Q: The target is a eukaryotic CENP-V/GFA domain-containing protein: MVTTAGKCHCGGLQWEITTEETPVHILCHCSACKLIGGGEYTLNLIVPKDNCKITSETQPNVYTYKGDSGNDVQCFYCPKCTSHPWHYQTVNADNYVVRTALLEGADKFNVAAEVYMKEKFEFQPKIAEAAFETVPPS

The starting binder is a nanobody, numbered sequentially rather than by an antibody scheme: QVQLQESGGGLVQAGGSLRLSCAVSGITGPIYVSYWYRQAPGKQRELVAIIIGSFLPMYADSAKGRFTISRDNTKNTVYLQMDNLKPEDTAVYYCNALYEHTHYWGQGTQVTVSS

Co-folded model of the target and the binder:
């Protein structure tokens, strides 16, 4: 088991995740990821909730919207600087979707796959060997 | 030298089942991400399934509900259970592992589904 720390831009919100090995990135090109993140994609890993914890005194705020399946998605963010440690999907109640870009060592993590390739910006090259046009239902 | 060896392919009637295995050798560390791909004659190779660690599977639309990827960490082996097989599932099936930033491929196992 490997524990990896994350922190927001201002440093006030801090967290840890625990995984079997060093985390990997899954790139998501979906429109919600682009709108919420403000970039061309987000970097993600699904991690059991029990393996994710806020370690700072400051707790995240929550933004809720309806996902593609019509179920709630809860985005957790720093109340001061807005960095997003993870989101929670009510259809996937046992897990968080962790934003892996914010983790220590993230520049060295392997890229395991890309999802929602049909929504990828045309100028972006394919990055991962493994890619899905969409993603399994969440 | 990292080597991947698929087994379990063969000829099966439509509606039948097969279980593919992928054994990995030549490494000292664990493999965290494994994949199954397939390539039918005259078609591009396509991703079928991915497993991250022991519990995080993802499937292509063509495989959902019929195929199951799994891992036995004690044997360093990845499986693809294929149920309710259809003639369009006929292809060479390849396993792939991501290890130390490199993708390693097996040589493939033929699956043929007769109508």
């Amino acid at each position: 088991m490997v524990t990896t720390a994350g922190k927001c831009h201002c440093g006030g919100l801090q967290w840890e995740i625990t995984t079997e090995e060093t985390p990997v990135h899954i790139l998501c090109h979906c429109s919600a990821c682009k709108l919420i993140g403000g970039g061309e994609y987000t970097l993600n890993l699904i991690v059991p909730k029990d393996n994710c914890k806020i370690t700072s005194e400051t707790q995240p705020n929550v933004y809720t919207y309806k996902g593609d399946s019509g179920n709630d998605v809860q985005c957790f963010y720093c109340p001061k600087c807005t960095s997003h440690p993870w989101h929670y999907q009510t259809v996937n109640a046992d897990n968080y979707v962790v934003r892996t870009a914010l983790l220590e060592g993230a520049d060295k993590f392997n890229v395991a796959a890309e999802v929602y390739m049909k929504e990828k910006f045309e100028f972006q090259p394919k990055i991962a060997e493994a890619a899905f046009e969409t993603v399994p239902p969440s | 030298q990292v080597q991947l060896q698929e087994s379990g392919g063969g000829l099966v009637q439509a509606g039948g089942s097969l279980r593919l295995s992928c054994a990995v050798s030549g490494i000292t560390g664990p493999i965290y991400v494994s994949y199954w791909y397939r390539q039918a004659p005259g078609k591009q190779r396509e991703l079928v399934a991915i497993i991250i660690g022991s519990f995080l599977p993802m499937y292509a639309d063509s495989a959902k509900g019929r195929f199951t990827i799994s891992r036995d960490n004690t044997k360093n082996t990845v499986y693809l259970q294929m149920d309710n097989l259809k003639p369009e599932d006929t292809a060479v099936y390849y396993c792939n592992a991501l290890y130390e930033h490199t993708h390693y491929w097996g040589q493939g196992t033929q699956v043929t589904v007769s109508s």

Where do they meet?

A: The site spans the target's strand residues Ile26, Leu45 and Ile46, and loops carrying Glu20, Glu21, Val24, Asn110, Ala112 and Glu129 to Phe132. All structures and binding outcomes here are computed, and none has been measured.

Q: The starting nanobody is the current lead. What happens to affinity with its Tyr32 to Glu, Tyr35 to Glu and Leu56 to Ile?

A: Predicted affinity falls. In CDR1, Glu32 abandons the target's Glu21 and Val24, and Glu35 loses tyrosine's hydrogen bond to the target's Ala112 backbone. The pose shifts, perhaps because added acids suit this acidic site poorly.

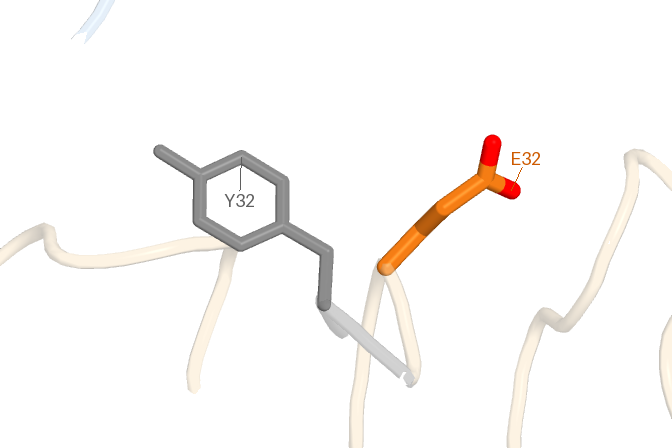
Tyr32 to Glu, with the old binder overlaid on the new pose: old side chain gray, new orange, and no target residue (otherwise blue) near enough to draw. Throughout, dashed lines are the polar contacts of just the one model drawn; the text counts only contacts that most of the models share.

Q: Tell me whether Tyr35 to Arg, Ser54 to Phe and Leu56 to Arg affect binding.

A: Predicted binding weakens greatly. This candidate has no reliable pose, so any explanation is tentative, but phenylalanine lacks the hydroxyl that CDR2's Ser54 offers the target's Glu20.

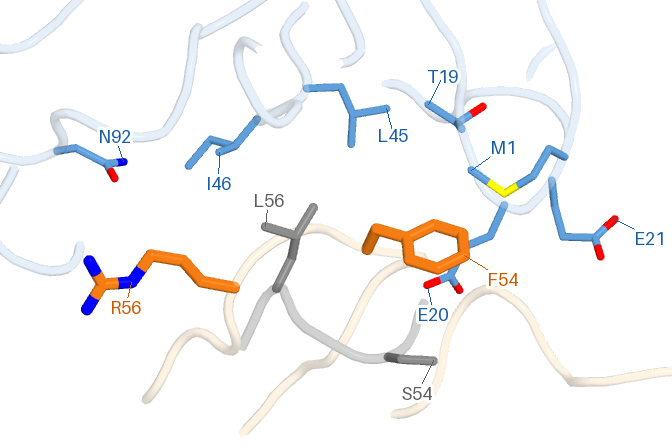
Ser54 to Phe and Leu56 to Arg, overlaid on the earlier pose, near target Glu20 and Ile46.

Q: Do Val33 to Leu, Phe55 to Tyr and Leu98 to Ile tighten or loosen the modelled complex?

A: Neither, appreciably. Leu33 keeps valine's contacts. Tyr55 gains a hydrogen bond to the target's Ile46 backbone, while Ile98 in CDR3 withdraws from the target's Asn110, possibly offsetting it.

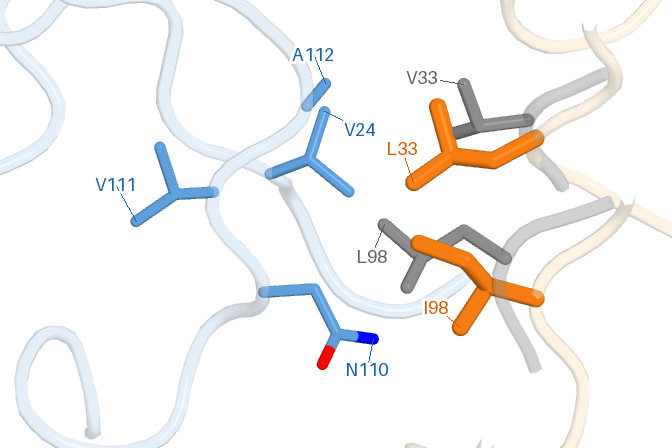
Val33 to Leu and Leu98 to Ile, with target Val24, Asn110 and Ala112.

Q: Is binding gained or reduced with Tyr35 to Leu, Ile50 to Tyr and Leu98 to Ile?

A: Sharply reduced, by prediction, and the pose is uncertain. Leucine cannot supply Tyr35's hydrogen bond, and tyrosine may be too bulky where Ile50 meets the target's Ala112 and Phe132.

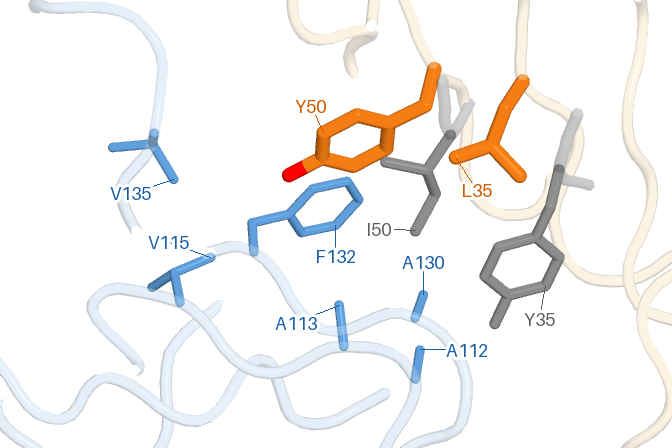
Ile50 to Tyr and Tyr35 to Leu, with target Ala112, Ala130 and Phe132.

Q: Would Tyr35 to Glu, Ile50 to Val and Ile52 to His outcompete the current lead?

A: No, this candidate is predicted to lose badly. The pose moves, Glu35 and the shorter Val50 only graze the target, and polar His52 gives up isoleucine's hydrophobic contact with the target's Ile26 and Leu45.

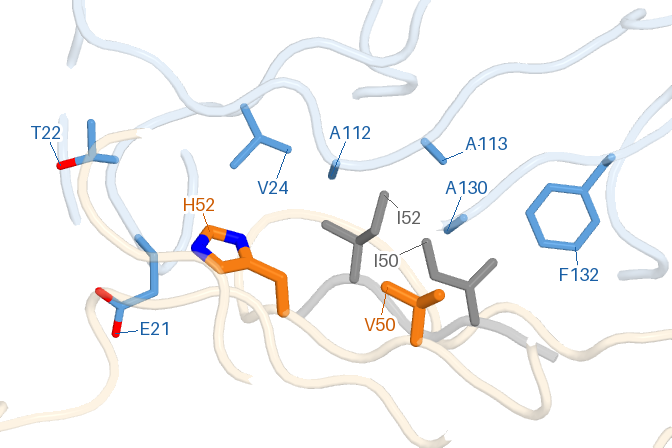
Ile52 to His and Ile50 to Val, with target Glu21, Val24 and Ala112.

Q: What happens to affinity with Phe55 to Trp, Leu56 to Asn and Tyr59 to His, all in CDR2?

A: Predicted affinity rises, making this the current lead. Phe55 hardly reached the target, but the larger Trp55 lies against its Thr19, Val47 and Pro48. Asn56 keeps leucine's contact with the target's Ile46 and adds a hydrogen bond to that backbone. Both plausibly help, while His59 stays peripheral.

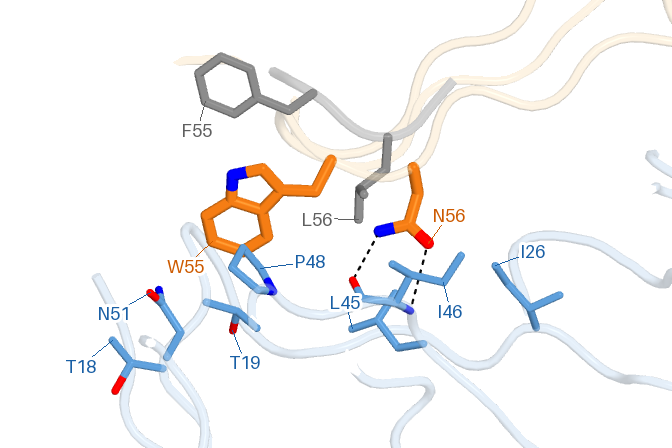
Phe55 to Trp and Leu56 to Asn, with target Thr19, Ile46 and Pro48.

Q: Tell me whether Tyr32 to Ser, Tyr35 to Lys and His101 to Ile affect binding.

A: Binding weakens in the model. Lys35 trades the backbone hydrogen bond for a salt bridge to the target's Glu129, which the binder's Arg45 loses. Small Ser32 covers less surface, and nonpolar Ile101 drops histidine's hydrogen bond to the target's Asn110.

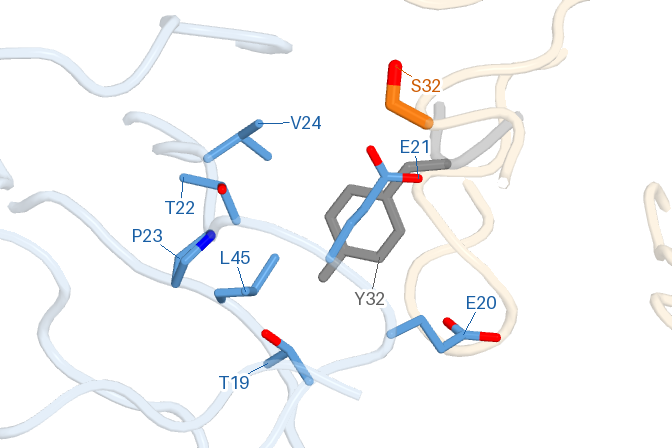
Tyr32 to Ser, with target Glu20, Glu21 and Val24.

Q: Do Tyr32 to Asn, His59 to Tyr and His101 to Lys tighten or loosen the modelled complex?

A: It is essentially unchanged. Lys101 adds a hydrogen bond to the target's Lys108 backbone, but Asn32 merely brushes the surface tyrosine covered, so the effects may cancel.

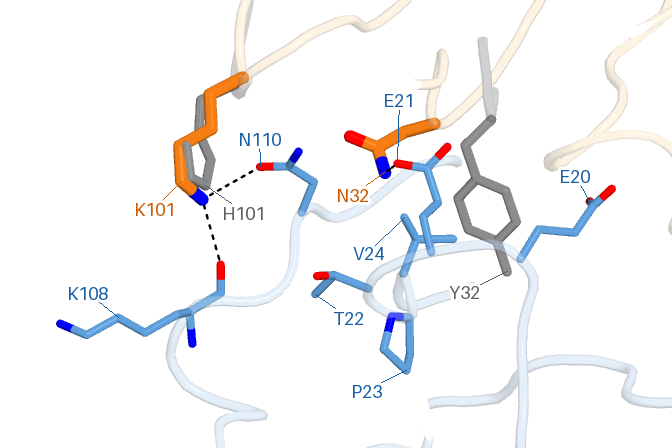
Tyr32 to Asn and His101 to Lys, with target Glu21, Lys108 and Asn110.

Q: Is binding gained or reduced with Ile52 to Val, Leu98 to Ile and His101 to Phe?

A: Neither, by prediction. Val52 recedes from the hydrophobic patch and the binder's Ser54 loses its hydrogen bonds, but Phe101 reaches the target's Thr22 and Lys108, perhaps compensating.

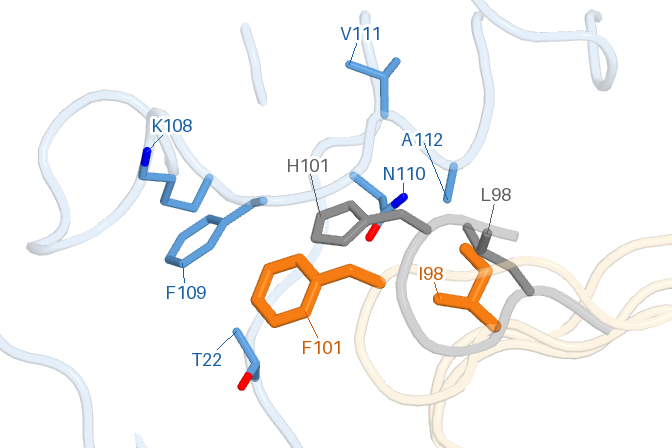
His101 to Phe and Leu98 to Ile, with target Thr22, Lys108 and Asn110.

Q: Would Tyr32 to Phe, Tyr35 to Arg and Leu98 to Met outcompete the current lead?

A: No, it is expected to lose. Phe32 preserves the ring's contacts, so suspicion falls on Arg35, which lacks the hydrogen bond to the target's Ala112, and Met98, which only skims the target's Asn110.

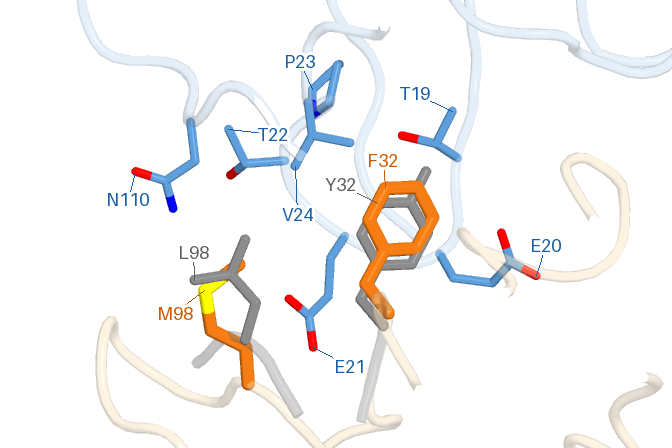
Tyr32 to Phe and Leu98 to Met, with target Glu21, Val24 and Asn110.

Q: What happens to affinity with Thr28 to Ser, His101 to Lys and Thr102 to Ala?

A: Predicted affinity rises, and this becomes the current lead. Lys101 holds the target's Asn110 as histidine did, and its longer chain also donates a hydrogen bond to the target's Lys108 backbone. Ser28 and Ala102 make no lasting contact, so lysine is the likeliest contributor, though it is not isolated.

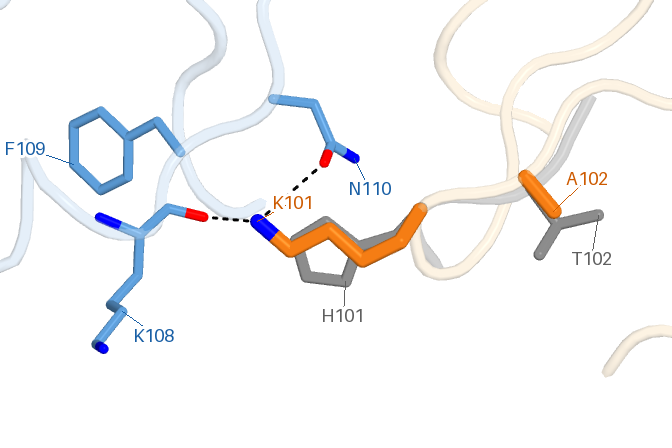
His101 to Lys and Thr102 to Ala, with target Lys108 and Asn110.

Q: Tell me whether Tyr32 to His, Tyr35 to Glu and Gly53 to His affect binding.

A: Predicted binding weakens considerably. His53 reaches the target's Glu21 and Leu45, but His32 leaves its Glu20 and Glu21, and Glu35 forfeits the bond to its Ala112 backbone.

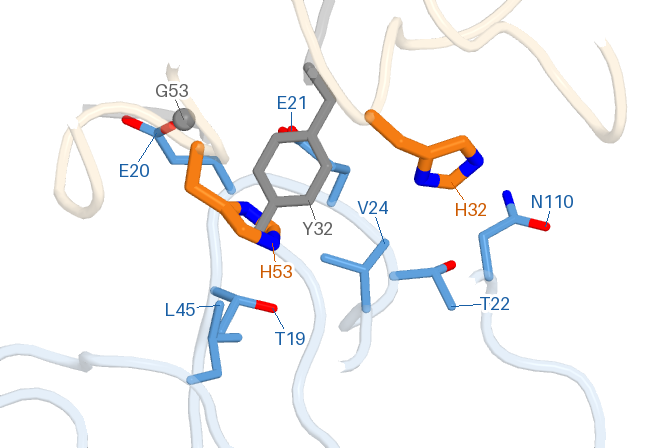
Tyr32 to His and Gly53 to His, with target Glu21, Val24 and Leu45.

Q: Do Tyr32 to Ile, Gly53 to Tyr and Ser54 to Asp tighten or loosen the modelled complex?

A: They loosen it. Tyr53 adds hydrogen bonds to the target's backbone, but Ile32 covers less, and Asp54 puts a negative charge beside the target's Glu20, probably replacing serine's hydrogen bonds with repulsion.

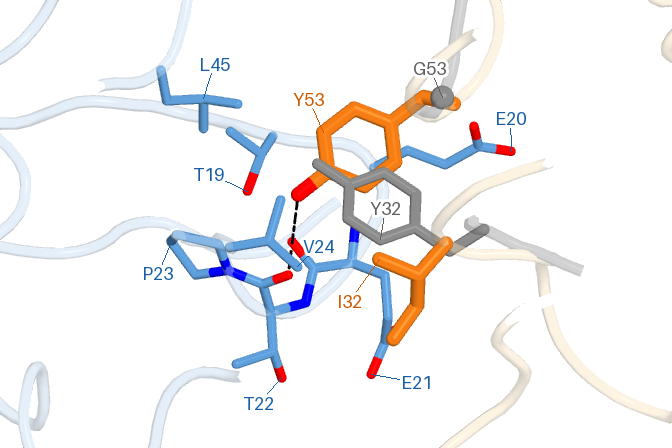
Tyr32 to Ile and Gly53 to Tyr, with target Glu20, Glu21 and Thr22.

Q: Is binding gained or reduced with Tyr32 to Lys, Ile52 to Val and Lys101 to Ala?

A: Reduced, in the prediction. Ala101 is too short to reach the target's Lys108 or Asn110, and Val52 loses the target's Ile26 and Ala112. A new hydrogen bond from Lys32 to that Asn110 apparently cannot compensate.

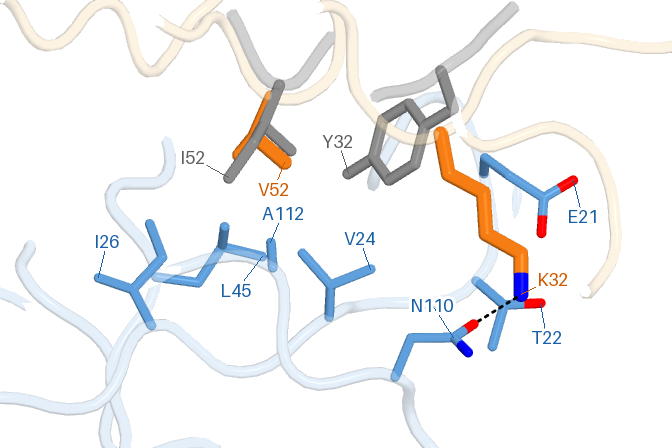
Tyr32 to Lys and Ile52 to Val, with target Val24, Ile26 and Asn110.

Q: Would Pro57 to Ile, His59 to Tyr and His103 to Ser outcompete the current lead?

A: Yes, it is predicted to, and it takes over. None of these residues engages the target firmly before or after, so their contacts don't explain the gain. Replacing proline might let CDR2 settle differently, since neighboring Asn56 now touches the target's Leu45.

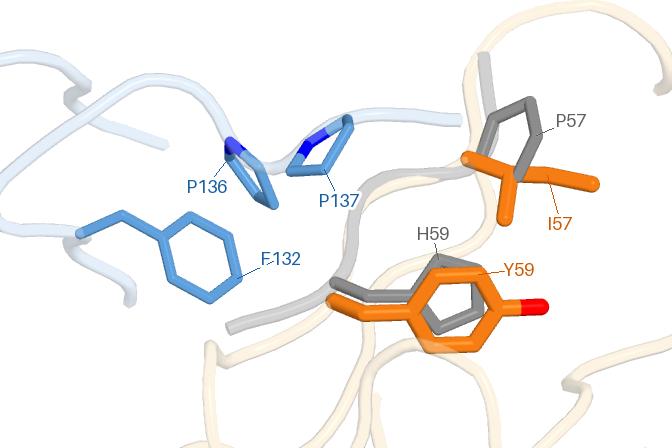
His59 to Tyr and Pro57 to Ile, with target Phe132, Pro136 and Pro137.

Q: What happens to affinity with Tyr32 to Leu, Asn56 to Tyr and Tyr59 to Trp?

A: Predicted affinity falls steeply. Leu32 keeps tyrosine's contacts and Trp59 remains marginal. Tyr56, however, loses the hydrogen bond to the target's Ile46 backbone, and adjacent Trp55 leaves the target's Val47, suggesting that the bulky ring disturbs this loop.

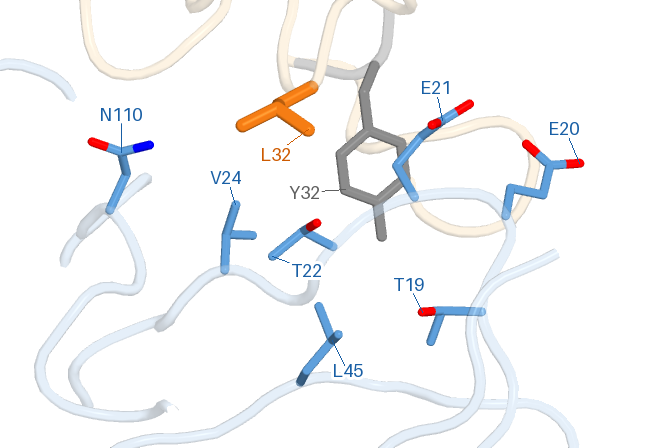
Tyr32 to Leu, with target Glu21 and Val24.

Q: Tell me whether Trp55 to Phe, Asn56 to Leu and Lys101 to His affect binding.

A: Predicted binding weakens greatly. These substitutions restore starting residues: Phe55 spans less of the target than tryptophan, and Leu56 cannot hydrogen-bond through its side chain. His101 keeps the bond to the target's Lys108 but loses its Asn110.

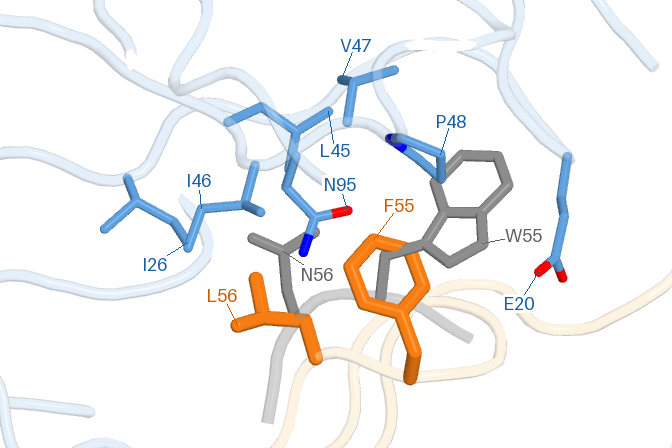
Trp55 to Phe and Asn56 to Leu, with target Ile46, Val47 and Pro48.

Q: Which candidate is best overall?

A: The one carrying Ser28, Trp55, Asn56, Ile57, Lys101, Ala102 and Ser103, with Tyr59 restored. It has a confidently modelled interface and is predicted to bind far better than the start.

Its sequence is: QVQLQESGGGLVQAGGSLRLSCAVSGISGPIYVSYWYRQAPGKQRELVAIIIGSWNIMYADSAKGRFTISRDNTKNTVYLQMDNLKPEDTAVYYCNALYEKASYWGQGTQVTVSS

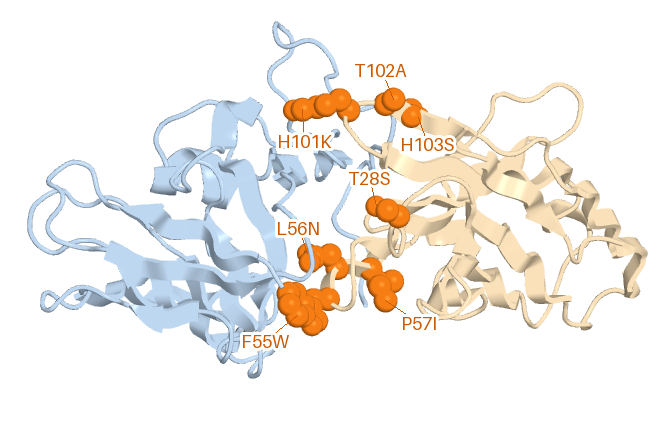
The final complex, target pale blue and binder pale orange, with side chains that differ from the start as orange spheres.

Q: What does this target want from a binder?

A: The predictions favor hydrogen bonds to the target's backbone: from the binder's Tyr35 to Ala112, Asn56 to Ile46, and Lys101 to Lys108. They also favor a broad aromatic Trp55 against the target's Val47 and Pro48, hydrophobic Ile50 and Ile52 over its Phe132, Val24 and Ile26, and a small hydroxyl at Ser54 facing its Glu20. Binder position 32 seems more tolerant, though nothing clearly improves on tyrosine.

They disfavor acids near the target's glutamates, bulk at binder positions 50 and 56, and alanine or isoleucine at 101. Every candidate replacing Tyr35 fares worse. Because substitutions always come in groups, each of these preferences is an inference.